An arginine exposed beside a strand of greasy side chains marked the site studied here, on a gamma-glutamylcyclotransferase family protein from Pentapetalae. The binder was a 64-residue miniprotein with two helices joined by a loop. Every structure, and every gain, loss or tie described below, was computed; nothing was measured.

Target sequence: MEMRERNEETKPTRSLIFSYGTLKRGFANHVLMQDLFSANDAVFLGAYSTVADLPLVCGPHGVPFLLNLPGSGRHRIRGELYAVSPRGLARIDELEGITLGHYERLPIQLRAERGVKGDCFGGGGAVVEAEAYYAHRSFAEEMWQRKGKVGFGEYTATEAGEYVRRNARPKERSFLEEIRLFVSSPSSSSS

Starting binder, the first template: QKRSEDEEYEEMMEELMENFREFIQYFAKNAGSNGDDSEEAEEDLRFFLKFFAKMLIAIEEEHQ

Folding the sequences together gives this model.
Amino acid sequence: MEMRERNEETKPTRSLIFSYGTLKRGFANHVLMQDLFSANDAVFLGAYSTVADLPLVCGPHGVPFLLNLPGSGRHRIRGELYAVSPRGLARIDELEGITLGHYERLPIQLRAERGVKGDCFGGGGAVVEAEAYYAHRSFAEEMWQRKGKVGFGEYTATEAGEYVRRNARPKERSFLEEIRLFVSSPSSSSS
Amino acid sequence: QKRSEDEEYEEMMEELMENFREFIQYFAKNAGSNGDDSEEAEEDLRFFLKFFAKMLIAIEEEHQ
Repeated sequence: MEMRERNEETKPTRSLIFSYGTLKRGFANHVLMQDLFSANDAVFLGAYSTVADLPLVCGPHGVPFLLNLPGSGRHRIRGELYAVSPRGLARIDELEGITLGHYERLPIQLRAERGVKGDCFGGGGAVVEAEAYYAHRSFAEEMWQRKGKVGFGEYTATEAGEYVRRNARPKERSFLEEIRLFVSSPSSSSS
Repeated sequence: QKRSEDEEYEEMMEELMENFREFIQYFAKNAGSNGDDSEEAEEDLRFFLKFFAKMLIAIEEEHQ
């Protein structure tokens, strides 16, 4: 057998997924992750932060969007890392609306997060190659401009207070239509 | 007061070991639920062992 050291033989059966939003523990969509844990389709690997500064904002219905605009954000993004089977990945892709143009699953580099952060501490650890769900490219830059180029470093209970589950949203417009109406409105409060 | 590097090392190590322990317990409990596929289970175990070893080595190298 001469096929000993091929890329196919070294490929992991699981994907590393970085969750920065509602899939995190304590947030609205974490129940999907709990279902995946029970099915042996996912496991929690710990708290991680992005290597790069990236924009993270909330759009319509309090939905968090990581924007694939490297160099534009002012925060490393805090979140959670999971290893996910192909079946689990398909379920997360469906929730994230990959085929509907809501998010794109794209590469991201991470380092392990500590409970207490000092500037010096964050510089050293191993880089982990993973994937994250970024806002779809068709609206990401407009979303950033609409939010005044002001984002946050972590989606906390404060940010999640405005979150509306998909089944409780108005049905006369698709979520993508709501995003497009949102980004086309004035970026500053006019009220 | 800034925490020492030894305290940060101990916290990182504790978190890594806890995540590893949780993985082992989960894997052991669910190894047989759809467990006809021993090749898939072996690949998963190898993946996780490599991941945890990489993180352990990185923590040790940063502490040195």

The arginine was the target's R114. The strand ran from A42 to Y48, with L45 near its centre, and L16, L81, A83 and V128 added further nonpolar surface. R14 and R25 supplied more positive charge, and N40 lay in a loop at one edge. Each design altered the current template, which was replaced only when a design was predicted to be better.

The first design carried two swaps in helix 2, M55->T and A58->D. Their joint effect on target engagement was a predicted reduction relative to the template. M55 had packed against the target's Y48, A126 and V128, and A58 against A126. The new complex was not modelled confidently enough for its contacts to be read. Both swaps put more polar side chains against a largely nonpolar patch, which may explain the loss, though the two were not separated.

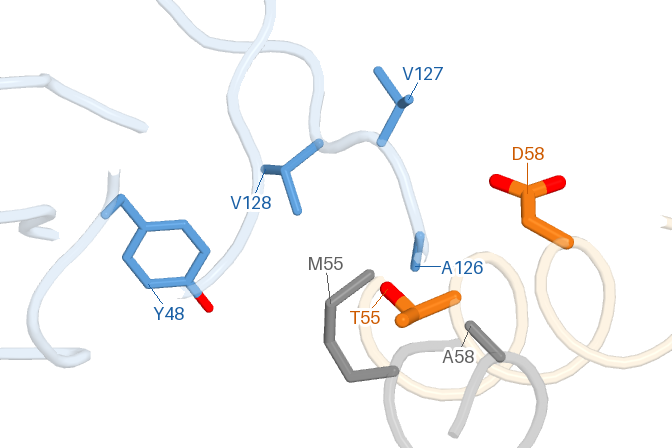
Close-up of M55->T and A58->D, with the old side chains in gray, the new ones in orange and target residues Y48, A126, V127 and V128 in blue. Dashes in these pictures mark polar contacts in a single prediction; only those that persist from model to model count as bonds in the text.

Introducing D36->Y into the loop of the binder was predicted to increase its affinity for the target. D36 had made no steady contact, and Y36 only grazed the target's N40. The binder also settled differently: F47 exchanged P12 for R14, M12 lost F121, and D44 lost a hydrogen bond to T13. These contacts do not clearly account for the gain. The design became the template, with Y36 carried forward.

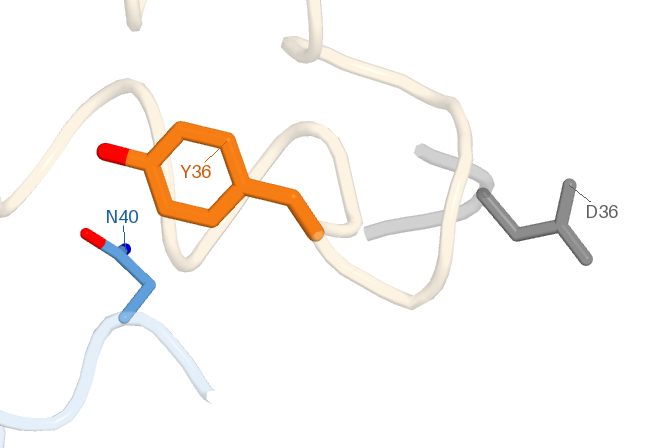
Close-up of D36->Y near target residue N40, with the old binder laid onto the new pose.

With Y26->E in helix 1 and F47->L in helix 2, the binder was predicted to bind the target more loosely than the template. Y26 had packed on N40, and F47 on R14, L16 and A83; no reliable replacement contacts could be read. Both swaps removed an aromatic ring from the interface, a plausible cause, but the pair cannot be divided into separate effects.

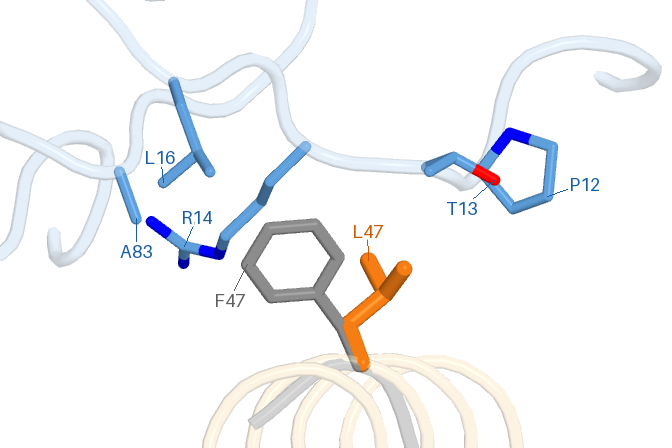
Close-up of F47->L, with the variant laid onto the earlier design's pose and target residues P12, T13, R14, L16 and A83 drawn.

The effect of E8->L, in helix 1, on target engagement was predicted to be comparable to the template's. E8 had no steady contact at this stage, whereas L8 packed on R114. The pose moved slightly: Y26 exchanged its packing on N40 for a hydrogen bond to the same residue and reached V43, while F48 gained L45. These additions brought no predicted benefit, and the template was kept.

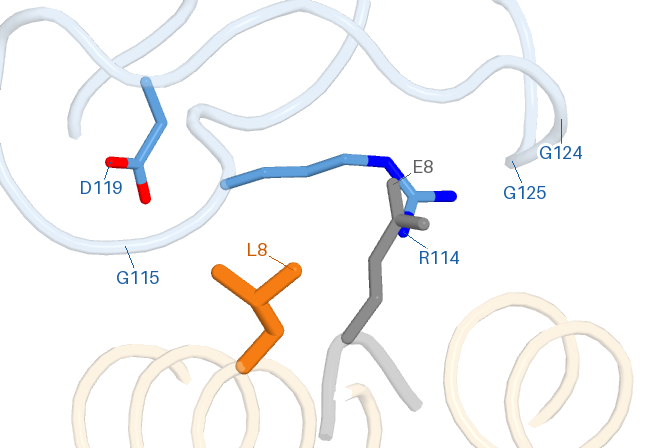
Close-up of E8->L, with target residues R114, G115, D119, G124 and G125 drawn.

Introducing E14->D and F51->Q into the binder was predicted to decrease its affinity for the target by a wide margin. E14, in helix 1, had touched nothing steadily. F51, in helix 2, had packed on L16, L45, L81 and V128, the greasy centre of the site. A polar glutamine probably suited that pocket poorly, although the double swap leaves this an inference.

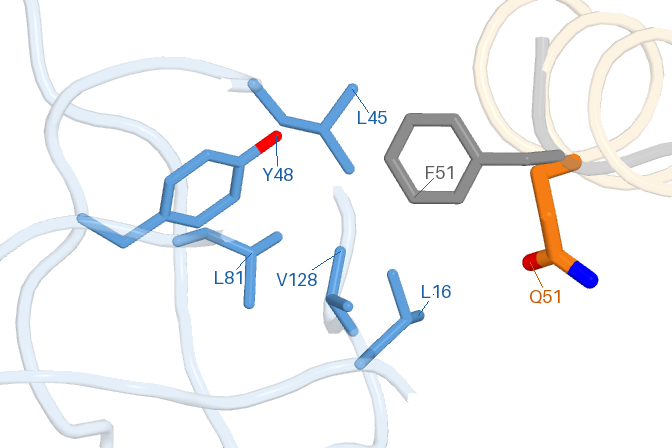
Close-up of F51->Q, with the variant laid onto the earlier design's pose and target residues L16, L45, Y48, L81 and V128 drawn.

With D44->Q in helix 2, the binder was predicted to bind the target far more loosely than the template. D44 had packed on R14 and formed a salt bridge with it. Glutamine is polar but uncharged, so it could not replace that ionic pairing. As the only swap in the design, it ties the predicted loss directly to this position.

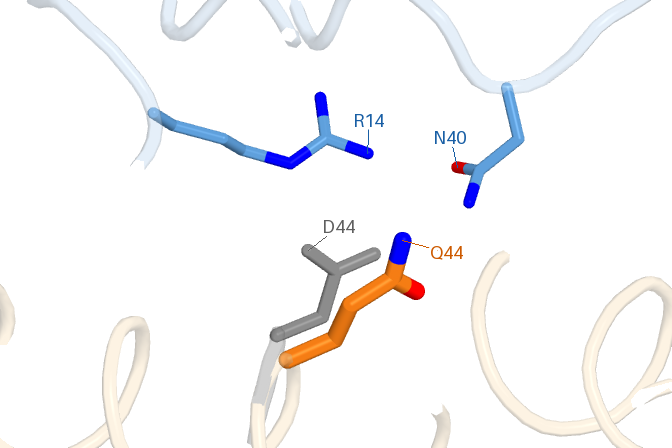
Close-up of D44->Q, with the variant laid onto the earlier design's pose and target residues R14 and N40 drawn.

The effect of D44->Y, tried alone at the same position, on target engagement was again a large predicted reduction relative to the template. Tyrosine offered a ring and a hydroxyl group, but no negative charge for R14. Its larger surface evidently did not compensate in the model, which fits the view that the acid itself mattered.

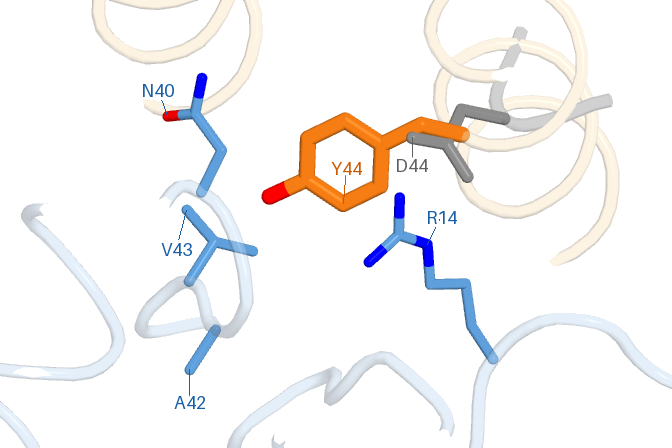
Close-up of D44->Y, with target residues R14, N40, A42 and V43 drawn.

Introducing E11->Q and F51->I into the binder was predicted to decrease its affinity for the target greatly. E11, in helix 1, made no steady contact in this template, whereas F51 still packed on L16, L45, L81 and V128. Isoleucine is nonpolar but smaller than phenylalanine and has no ring, so it may have filled the pocket less well. The accompanying E11 swap keeps that reading provisional.

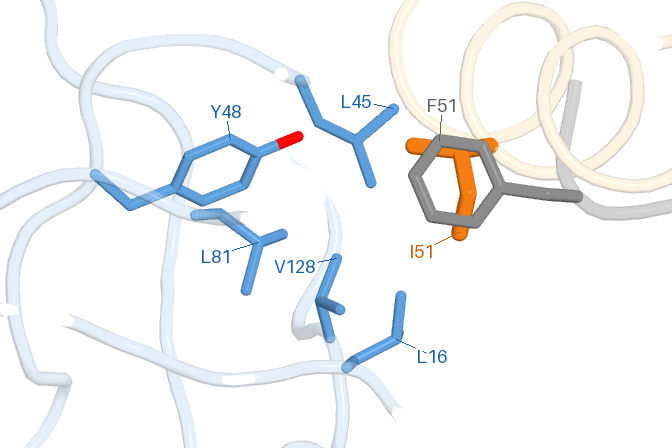
Close-up of F51->I, with target residues L16, L45, Y48, L81 and V128 drawn.

With N19->I in helix 1 and F47->W in helix 2, the binder was predicted to bind the target much more loosely than the template. N19 had packed on L45, and F47 on R14, L16 and A83. Tryptophan kept the aromatic character at position 47 but added bulk, which the site may not have accommodated. The fault could equally have lain with I19.

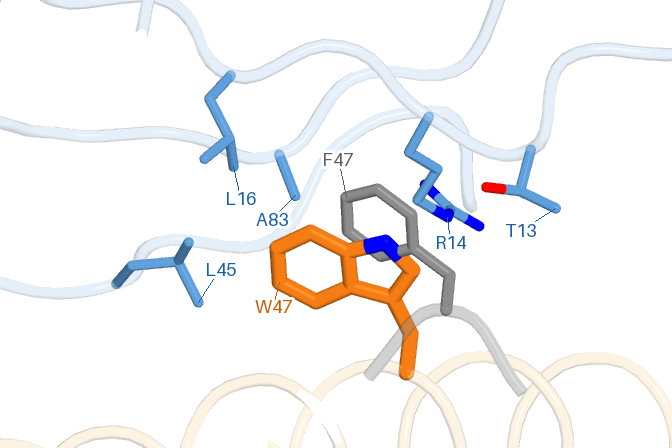
Close-up of F47->W, with target residues T13, R14, L16, L45 and A83 drawn.

The joint effect of N19->R and F48->R on target engagement was a large predicted reduction relative to the template. N19 had packed on L45, and F48, in helix 2, on R14, V43 and A83. The swaps brought two positive charges to a surface that was partly greasy and already held R14, an unfavourable match on simple charge grounds. Their separate contributions remained unknown.

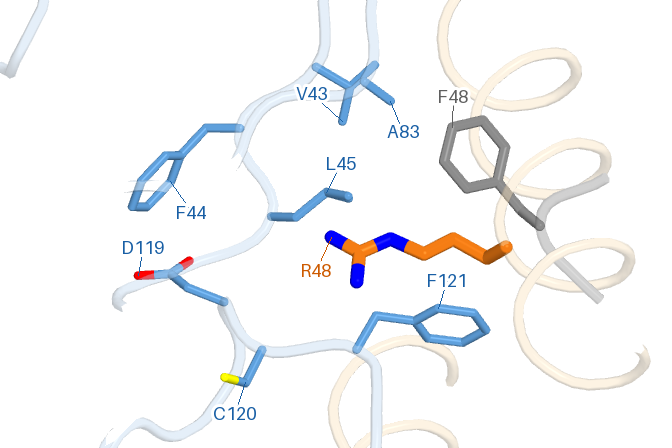
Close-up of F48->R, with target residues V43, F44, L45, A83, D119, C120 and F121 drawn.

Introducing N19->D and E62->K into the binder was predicted to decrease its affinity for the target severely. N19 had packed on L45, while E62, near the end of helix 2, had packed on G125 and hydrogen-bonded to its backbone. Lysine reversed the charge at position 62 and may have forfeited that bond, but D19 was changed at the same time.

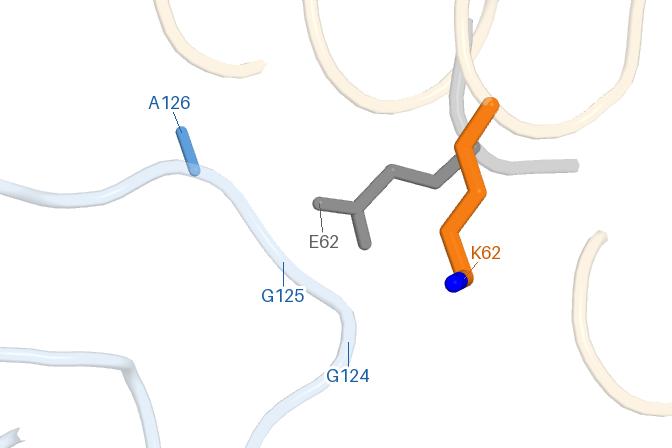
Close-up of E62->K, with target residues G124, G125 and A126 drawn.

With F47->L and E62->D, both in helix 2, the binder was predicted to bind the target far more loosely than the template. F47 had covered R14, L16 and A83, and E62 had held the backbone of G125. Each replacement kept the general character of the original but was smaller, so lost reach or surface is a reasonable suspicion. Neither swap can be blamed alone.

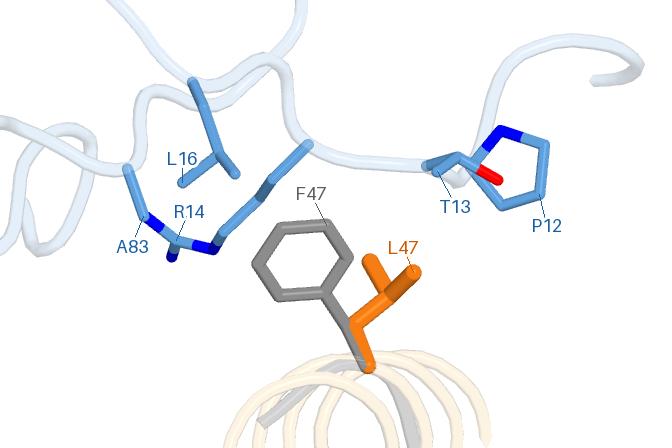
Close-up of F47->L, with the variant laid onto the earlier design's pose and target residues P12, T13, R14, L16 and A83 drawn.

The effect of Y36->P, in the loop, on target engagement was a predicted reduction relative to the template. Y36 had only brushed N40, and P36 made no steady contact. The pose shifted and Y26 gained packing on V43, yet the prediction still fell. So slight a lost contact hardly explains the result; proline's rigidity in the loop may have contributed.

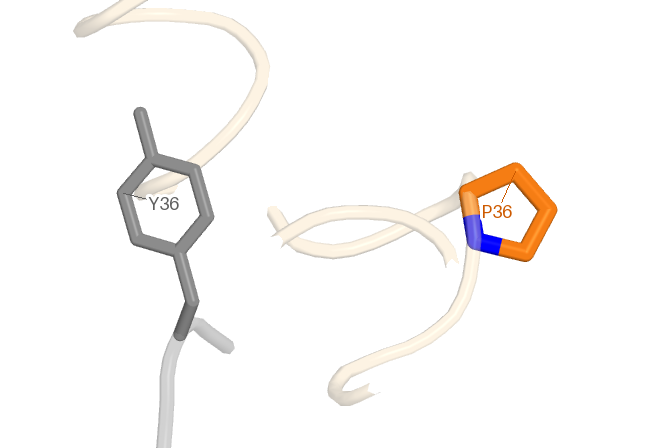
Close-up of Y36->P, with the old binder laid onto the new pose and no target residue close enough to be drawn.

Introducing E7->P and A58->K into the binder was predicted to decrease its affinity for the target by a large margin. E7, in helix 1, had no steady contact, while A58, in helix 2, packed on A126. Proline tends to disrupt helices, and lysine placed a long, charged chain where a small one had fitted. Either change could have been responsible.

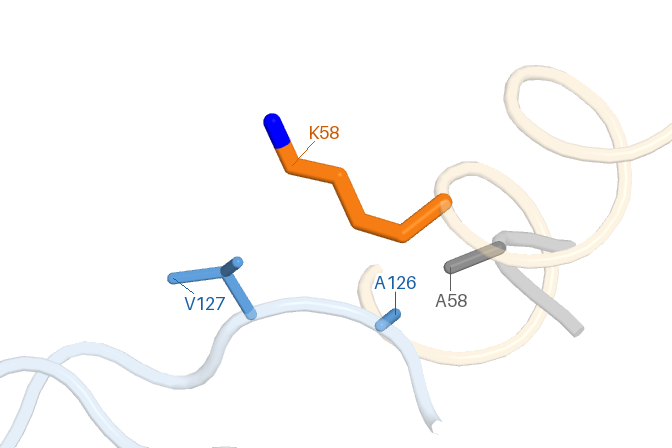
Close-up of A58->K, with target residues A126 and V127 drawn.

With N30->Q in helix 1 and F48->I in helix 2, the binder was predicted to bind the target far more tightly than the template. N30 had made no steady contact; Q30, one carbon longer, hydrogen-bonded to N40 and to the backbone of S38. F48 had packed on R14, V43 and A83, whereas I48 packed on V43 and L45. Elsewhere, E22 formed a salt bridge with R25, F23 reached V43, and Y26 exchanged its packing on N40 for a hydrogen bond to the backbone of F37. The added polar contacts may have helped, but the gain belongs to the pair. Both swaps entered the new template.

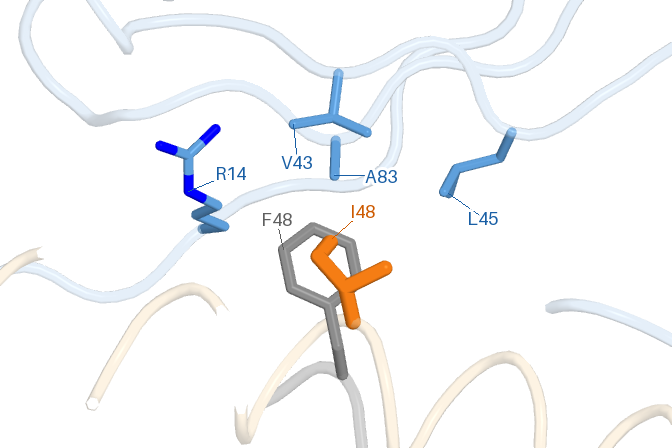
Close-up of F48->I, with target residues R14, V43, L45 and A83 drawn.

The effect of F52->L, in helix 2, on target engagement was a large predicted reduction relative to the template. F52 had packed on L45. Leucine is also nonpolar, so greasiness alone was apparently not enough, and the lost ring is the likeliest difference. One contact seems a small basis for so large a fall, and the contacts do not fully explain it.

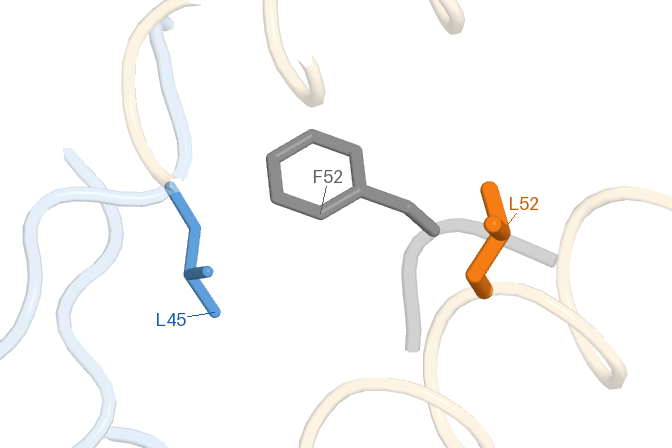
Close-up of F52->L, with target residue L45 drawn.

Introducing M12->D into helix 1 of the binder was predicted to leave its affinity for the target essentially unchanged. M12 had packed on R114; D12 kept that contact and added a salt bridge, as opposite charges would allow. Meanwhile M55 lost its packing on Y48, which may have offset the gain. The template was retained.

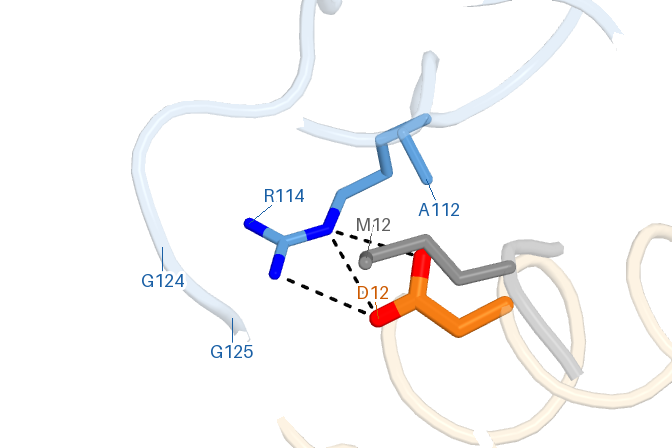
Close-up of M12->D, with target residues A112, R114, G124 and G125 drawn.

The best design overall was therefore the one combining D36->Y, N30->Q and F48->I, predicted to bind far better than the starting binder.

Final binder: QKRSEDEEYEEMMEELMENFREFIQYFAKQAGSNGYDSEEAEEDLRFILKFFAKMLIAIEEEHQ

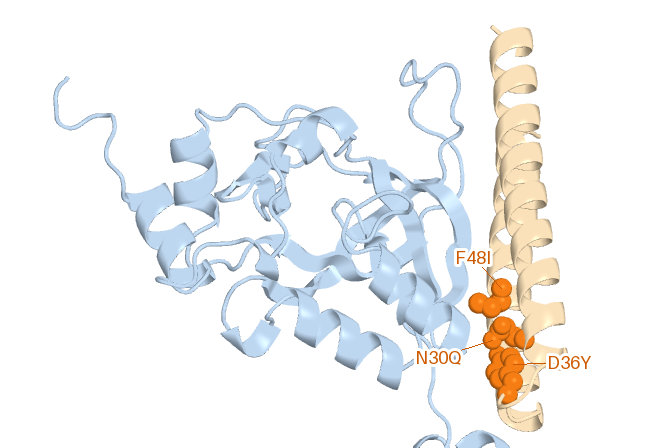
The whole final complex, with the target in pale blue, the binder in pale orange and the side chains that differ from the start as orange spheres.

Taken together, the predictions favored a binder that set aromatic side chains against the greasy strand and matched the arginines with acids. The firmest lessons came from single swaps: position 44 needed its aspartate opposite R14, since neither glutamine nor tyrosine served, and position 52 needed phenylalanine rather than leucine against L45. Position 36 favored tyrosine over aspartate or proline, for reasons the contacts left unclear. Phenylalanine also appeared best at 51, over L16, L45, L81 and V128, and at 47, beside R14, L16 and A83, but every alternative there was tested with a second swap. The same doubt applies to keeping N19 near L45, Y26 near F37 and V43, M55 and the small A58 near A126, and E62 by the glycine loop. Glutamine at 30 and isoleucine at 48 were favored as a pair, while arginine at 48 fared badly in company with another swap. Near R114, positions 8 and 12 tolerated change, so an extra contact or salt bridge there was not a predicted gain in itself. What the predictions advised against was polar or charged groups facing the greasy centre, and the loss of the acid that paired with R14.